Variants of a minibinder against Hcp

The target was Hcp, the needle protein of the bacterial type VI secretion system.

Target sequence: MSSFLAKLELDGEIYTVLSCNYRFQKKTDSTSKPTGETSGGEITLSIESNGKTDFVDWILSEDRNKDGKIIFYRRDMMSKLYEIKFEKAYCINFNETFSSSGSSPMQIEFTLVARTLKFNNKSIYKKNWNLS

Starting binder: DEVETVTNTEVVERAPDGRPVWVALRRVARLRSGRQRHLDATMSITREGFRSLANPAERKRVIRRRARAMAALAAEFLAERAAAQ

Computed backbone of the complex, before any changes:
């Protein structure tokens, strides 16, 4: 398993990212024909917790959204390899783990859904949320 | 000091419709000396489960209970980690 260095910038804090997964898919009807609606745009992150971001407040607030970015660095260098910016993101799942052993005793896994995702400032994914 | 037994504990709080609002899983070791050591704990919350709660005051009460529970668990794990050298 190769290691990488990734950081999450959120709430003015920088977190070490332990894993990052994101996916997109088109919805289909019973015949597997695409309906044109895109589902996904979810990013699931595992981070080392420092206790400074209140994830409980974030997931449970009706209107709380956050901006931030995920930065991936080259394995043997400190130069940036890849960046994902997210805007107006809501937290939809939250899991906090404590362990009495290991190097990262407090870990948080969470899933965000952002209105806007920018991949390395070039590719844009936007959700058309109907906000009355 | 050797581990004698490990106990798994699951606590689930559910909204009236049966959806989980909070799930906690804990593993606790009982040592031969009679002492206890928390091995790990996981707390999870889903937004969908939270939205099934009846009112905002209940939602806030759940948040406060979760924050207090997590703070207590964190303190226990940090103390046990320091003791384990």
């Amino acid at each position: 398993m190769s290691s990488f260095l990734a950081k999450l910038e959120l709430d003015g804090e920088i977190y070490t990212v332990l894993s990052c997964n994101y996916r997109f898919q088109k919805k289909t009807d019973s015949t597997s024909k695409p309906t044109g609606e895109t589902s996904g745009g979810e990013i699931t992150l595992s981070i080392e917790s420092n206790g400074k971001t209140d994830f409980v407040d974030w997931i449970l607030s009706e209107d709380r959204n956050k901006d931030g970015k995920i930065i991936f660095y080259r394995r043997d260098m400190m130069s940036k390899l890849y960046e994902i910016k997210f805007e107006k993101a809501y937290c939809i799942n939250f899991n906090e783990t404590f362990s009495s052993s290991g190097s990262s005793p407090m870990q948080i896994e969470f899933t965000l859904v952002a209105r806007t995702l920018k991949f390395n400032n070039k590719s844009i994914y936007k959700k058309n949320w109907n906000l009355s | 000091d050797e581990v004698e037994t490990v106990t798994n504990t699951e606590v689930v709080e559910r909204a009236p419709d049966g959806r989980p609002v909070w799930v906690a899983l804990r593993r606790v070791a009982r040592l031969r000396s009679g002492r206890q050591r928390h091995l790990d704990a996981t707390m999870s919350i889903t937004r969908e489960g939270f939205r099934s709660l009846a009112n905002p005051a209940e939602r806030k009460r759940v948040i406060r209970r979760r924050a207090r529970a997590m703070a207590a668990l964190a303190a226990e794990f940090l103390a046990e980690r320091a003791a384990a050298q």

All structures and outcomes here were predicted by computer, and none was measured.

Round 1 made the edits M43F and R47W, and the modelled interaction got weaker. On the binder's fourth strand, Met43 had paired its backbone with Hcp Glu96 and rested on Phe94. In its first helix, Arg47 had hydrogen-bonded to the target backbone at Ile59, Ser61 and Glu62. The variant had no reliable placement, so neither aromatic replacement could be singled out.

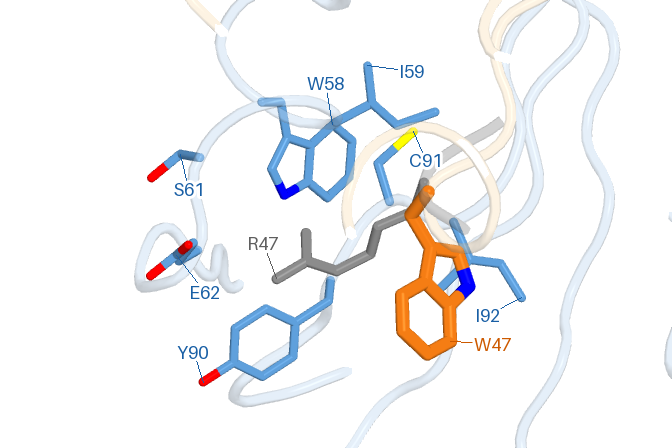
R47W near Hcp Ile59, Ser61, Glu62 and Ile92, with the old side chain gray, the new one orange and target residues blue. Only one of the repeated predictions is pictured each time, with dashes for its possible hydrogen bonds; the text counts only contacts that most of the models share.

Round 2 combined S44L with F77L and left the modelled interaction far weaker. The binder's strand residue Ser44 had only grazed Hcp, whereas Phe77, in its second helix, had lain against target Phe98 and Ser99. Lost aromatic packing was a plausible cause, though the new complex was too uncertain to inspect.

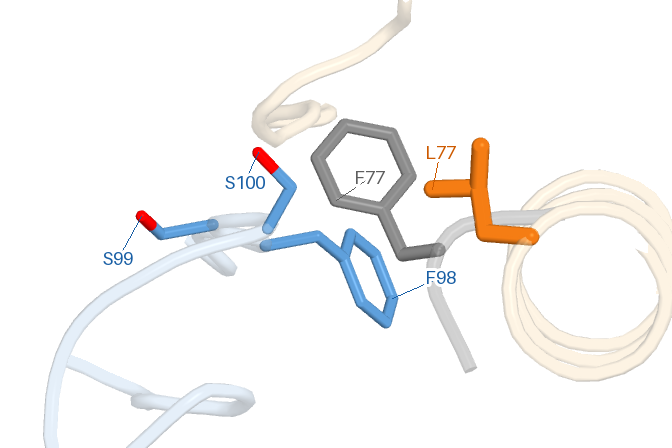
F77L, overlaid on the earlier pose, beside Hcp Phe98, Ser99 and Ser100.

With F50W and R81M in round 3, the predicted interaction again weakened sharply. Binder Phe50, in the first helix, had touched Hcp Leu60, while Arg81, in the second, had bonded to the backbone of Hcp Gly102 and leaned on Pro105. A methionine side chain cannot donate that hydrogen bond, but no dependable pose emerged to separate the edits.

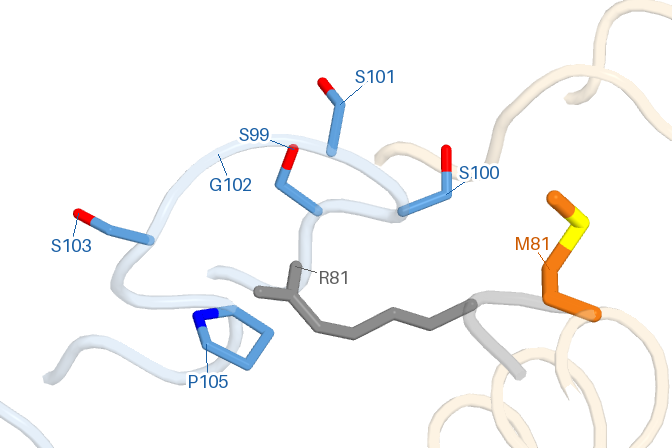
R81M, overlaid on the earlier pose, by the Hcp loop around Gly102 and Pro105.

Round 4 tried L39N and F77L, giving a much weaker modelled interaction and no settled pose. The binder's loop residue Leu39 had held Hcp Ser100 through backbone hydrogen bonds, which asparagine could in principle keep. Suspicion therefore fell on the recurring F77L.

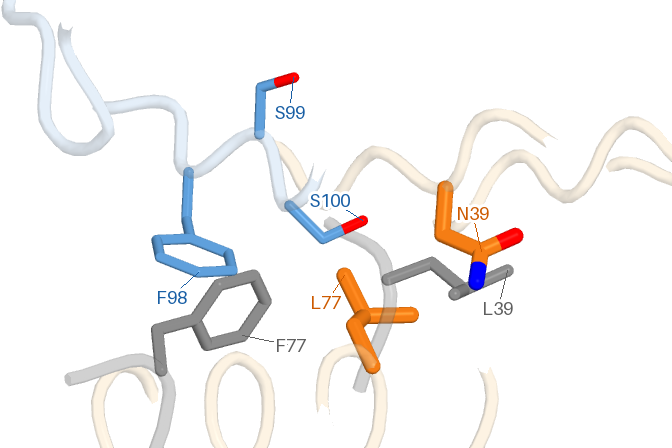
L39N and F77L with Hcp Phe98, Ser99 and Ser100.

Round 5 brought D40P and M70R, and the modelled interaction got stronger. In the binder's second helix, Arg70 kept methionine's packing against Hcp Phe98 and added a salt bridge to Glu96. In the binder's loop, Pro40 only brushed Hcp Ser99, where aspartate had packed, and neighbouring Leu39 lost its bonds to Hcp Ser100. The new charge pair may have outweighed those losses, although proline could also have helped by stiffening the loop. Both edits went into the current lead.

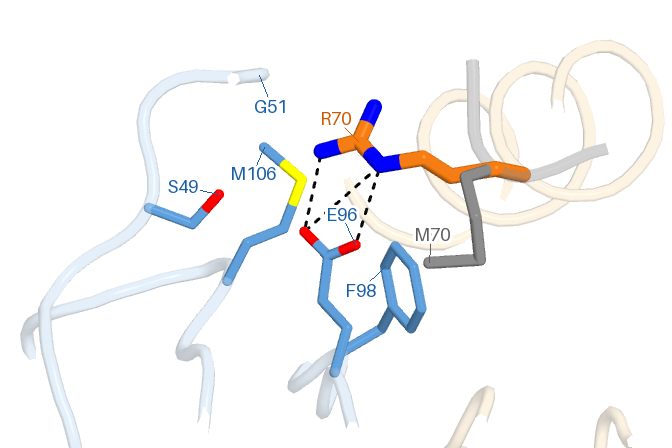
M70R among Hcp Glu96, Phe98 and Met106.

After I63V and R81S in round 6, the modelled interaction was essentially unchanged, and neither edit was kept. In the binder's second helix, the shorter Val63 scarcely reached Hcp Leu60. Ser81 still touched Hcp Ser100 but gave up arginine's bonds to the backbone of Ser99, Ser101 and Gly102. The contacts did not explain why this cost so little.

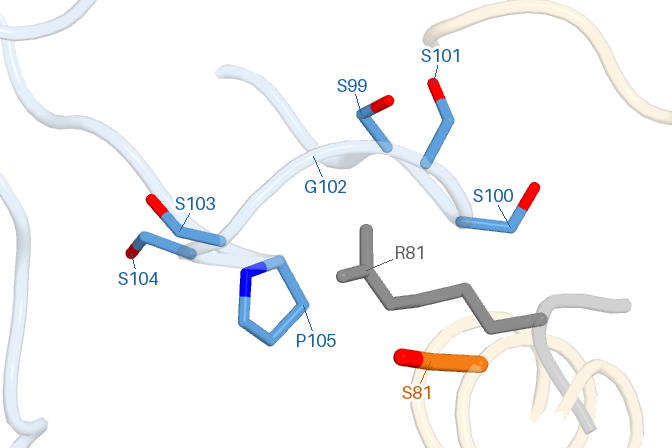
R81S alongside the Hcp loop from Ser99 to Pro105.

R70Y and F77V, in round 7, weakened the modelled interaction. Binder Tyr70 lay against Hcp Glu96 and Phe98 but had no charge for the salt bridge, and Val77 kept contact with target Phe98 and Ser99 while losing Ser100. Either loss could have mattered.

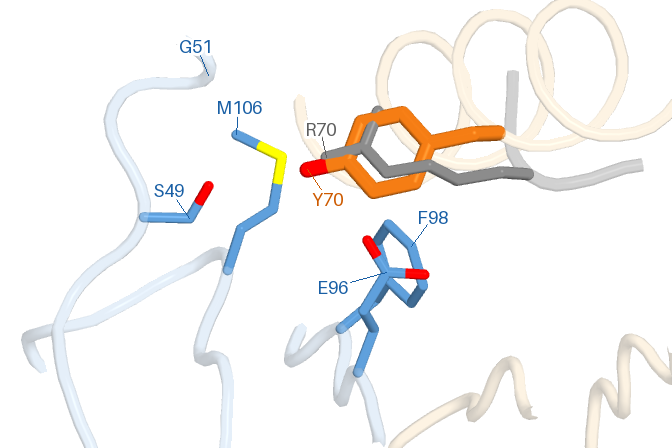
R70Y near Hcp Glu96, Phe98 and Met106.

Round 8 paired R66K with F77L, and the predicted interaction became far weaker, with no trustworthy pose. Arg66, in the binder's second helix, had only skimmed Hcp Val56, Phe94 and Glu96, and lysine preserved its charge. F77L had now fared badly with three different partners, suggesting that branched leucine was a poor substitute for the flat ring beside Hcp Phe98.

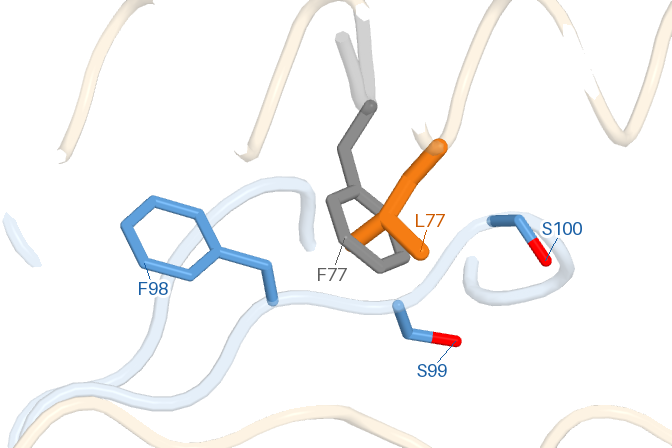
F77L next to Hcp Phe98, Ser99 and Ser100.

In round 9, A41L and R47E greatly weakened the modelled interaction. Ala41, on the binder's fourth strand, had paired with the backbone of Hcp Phe98, and Arg47 had contacted target Ile59 and Ser61. Leucine may have crowded the strand pairing, or glutamate may have been repelled by Hcp Glu62. Without a credible pose, both remained guesses.

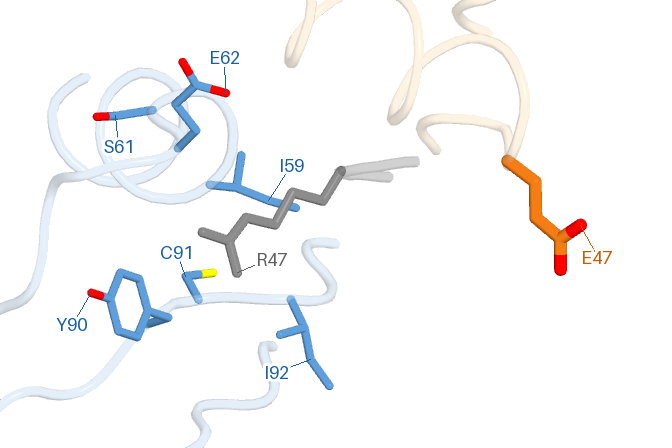
R47E, overlaid on the earlier pose, near Hcp Ile59, Ser61 and Glu62.

Round 10 introduced M43Q and F50I, and the modelled interaction came out weaker. Binder Gln43 retained the backbone bond to Hcp Glu96 and also touched Phe98, while Ile50 kept target Leu60 and added Ile59. These contacts offered no clear explanation, though placing a polar amide against an aromatic patch may have carried a cost.

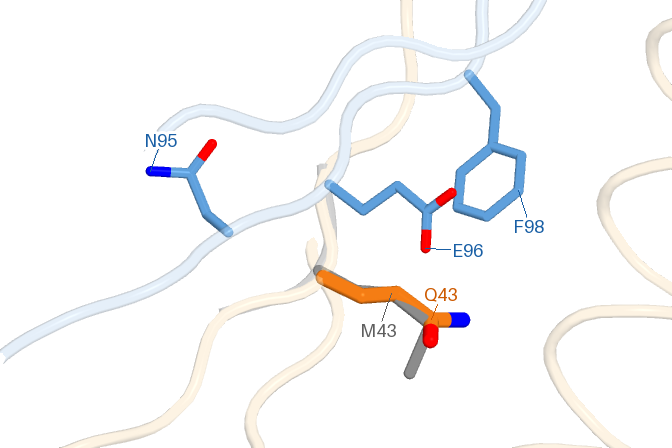
M43Q beside Hcp Asn95, Glu96 and Phe98.

A41K and R81M followed in round 11 and made the predicted interaction much weaker, leaving the binder's placement uncertain. Methionine could not reproduce Arg81's side-chain bonds to the Hcp loop, but serine had lost them with little apparent harm in round 6. That pointed tentatively to binder Lys41, a long, charged residue where alanine had paired with Hcp Phe98.

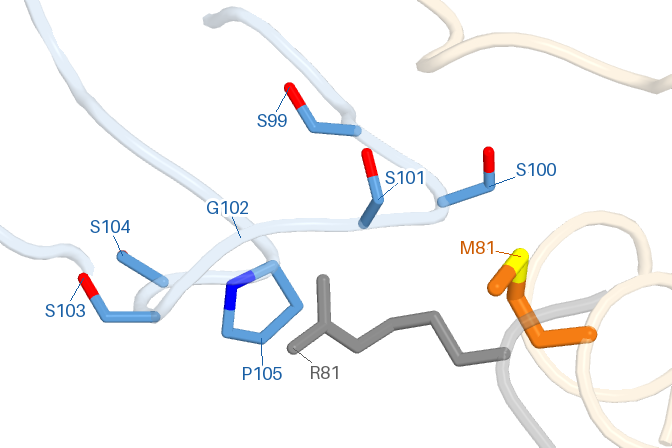
R81M, overlaid on the earlier pose, with Hcp Ser99 through Pro105.

Round 12 made the edits R47P and R51K, which strengthened the modelled interaction. Both arginines, in the binder's first helix, had bonded to the backbone of Hcp Ser61, and neither replacement held a steady target contact. Binder Ile45 and Ile63 also lost their packing on Hcp Leu60, so the contacts did not account for the gain. Proline may have steadied the start of the helix. This variant became the current lead.

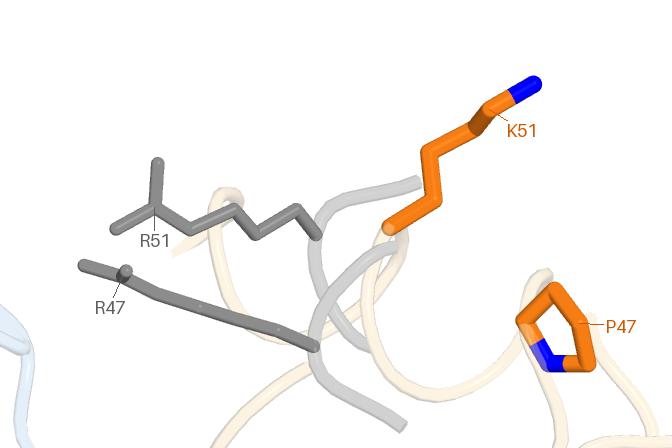
R47P and R51K, with the old binder overlaid on the new pose and no Hcp residue close enough to draw.

With K51R and A74L in round 13, the modelled interaction grew stronger. The binder's restored Arg51 bonded to the backbone of Hcp Ile59. In the second helix, Leu74 kept alanine's contacts with Hcp Phe98 and Met106 and also reached Pro105, plausibly filling that hydrophobic patch better. Binder Arg70 gained contact with Hcp Asp54, and Arg81 with the backbone of Hcp Ser104. The credit could not be divided, and both edits joined the current lead.

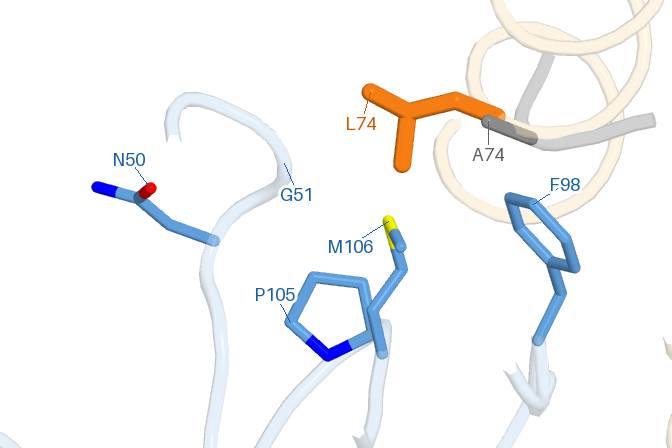
A74L among Hcp Phe98, Pro105 and Met106.

Round 14 tested A41S and R70Q, and the modelled interaction was far weaker. Binder Ser41 kept the backbone bond to Hcp Phe98 but lost alanine's packing. Gln70 hydrogen-bonded to Hcp Glu96, whereas arginine had formed a salt bridge there and also bonded to the backbone of Gly51 and Thr53. Binder Arg66 lost its salt bridge to Hcp Asp54 too, suggesting that poorer charge pairing contributed.

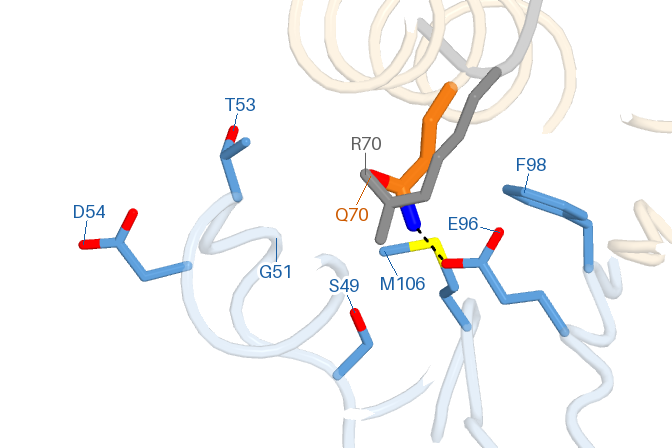
R70Q with Hcp Gly51, Thr53, Asp54 and Glu96.

R70M and L74Q, in round 15, produced a much weaker predicted interaction and no convincing pose. Methionine removed the binder's charge facing Hcp Glu96, and glutamine put a polar group where leucine had met target Phe98, Pro105 and Met106. Both were plausible mismatches.

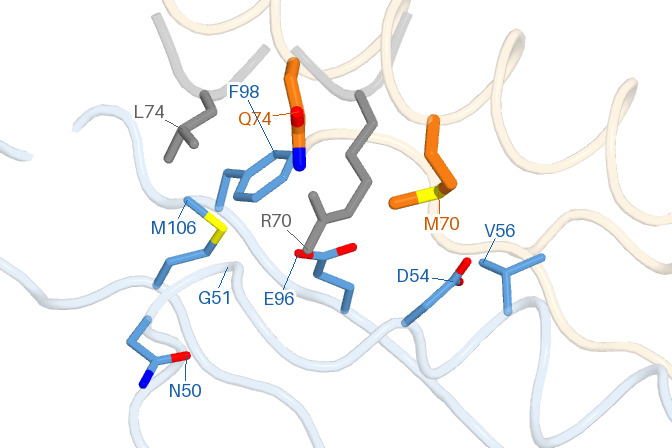
R70M and L74Q near Hcp Asp54, Glu96, Phe98 and Met106.

Round 16 combined H38T and A41T, and the modelled interaction weakened greatly. Position 38, on the binder's third strand, hardly met Hcp Ser100 before or after. Thr41 kept its backbone bond to Hcp Phe98 but lost the packing, as did binder Met43, while Ile45 and Pro47 came away from Hcp Ile59. The branched threonine may have shifted the strand, and new contacts from binder Trp22 and Thr42 did not compensate.

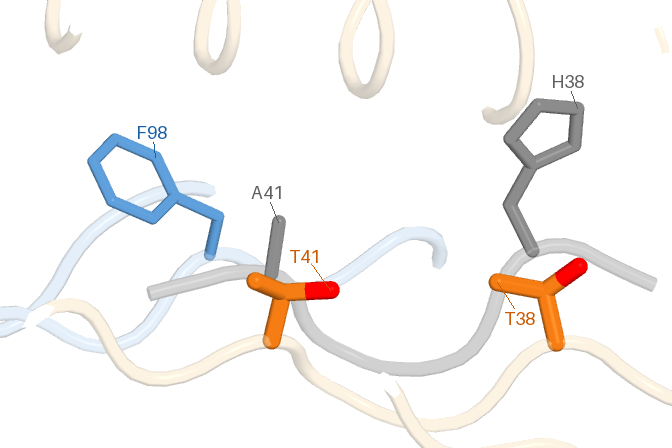
A41T and H38T with Hcp Phe98.

The best design was the one from round 13, with a far stronger modelled interaction than the start and a confidently predicted interface. It carried D40P, R47P, M70R and A74L, with position 51 back at arginine.

Final binder: DEVETVTNTEVVERAPDGRPVWVALRRVARLRSGRQRHLPATMSITPEGFRSLANPAERKRVIRRRARARAALLAEFLAERAAAQ

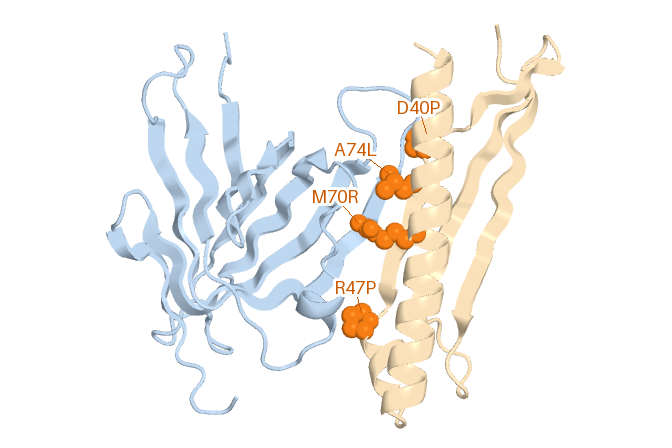
The final complex, with Hcp pale blue, the binder pale orange and side chains that differ from the start as orange spheres.

Overall, the predictions favored a binder strand pairing with Hcp Glu96 and Phe98 through Met43 and a small Ala41, backed by a helix covering Hcp Phe98 with Leu73, Leu74 and an aromatic Phe77. They favored arginine at binder position 70, which joined Arg66 in facing the acidic target residues Asp54 and Glu96. The binder's hydrophobic Ile45, Pro47, Phe50 and Ile63 covered Hcp Ile59 and Leu60. Its Arg81 bonded along the target's serine-rich loop, although serine was tolerated in one pairing.

Because edits always came in pairs, the warnings were inferences. The predictions disfavored binders with anything larger than alanine at 41, a neutral residue at 70, glutamine at 43 or 74, leucine or valine at 77, or methionine at 81.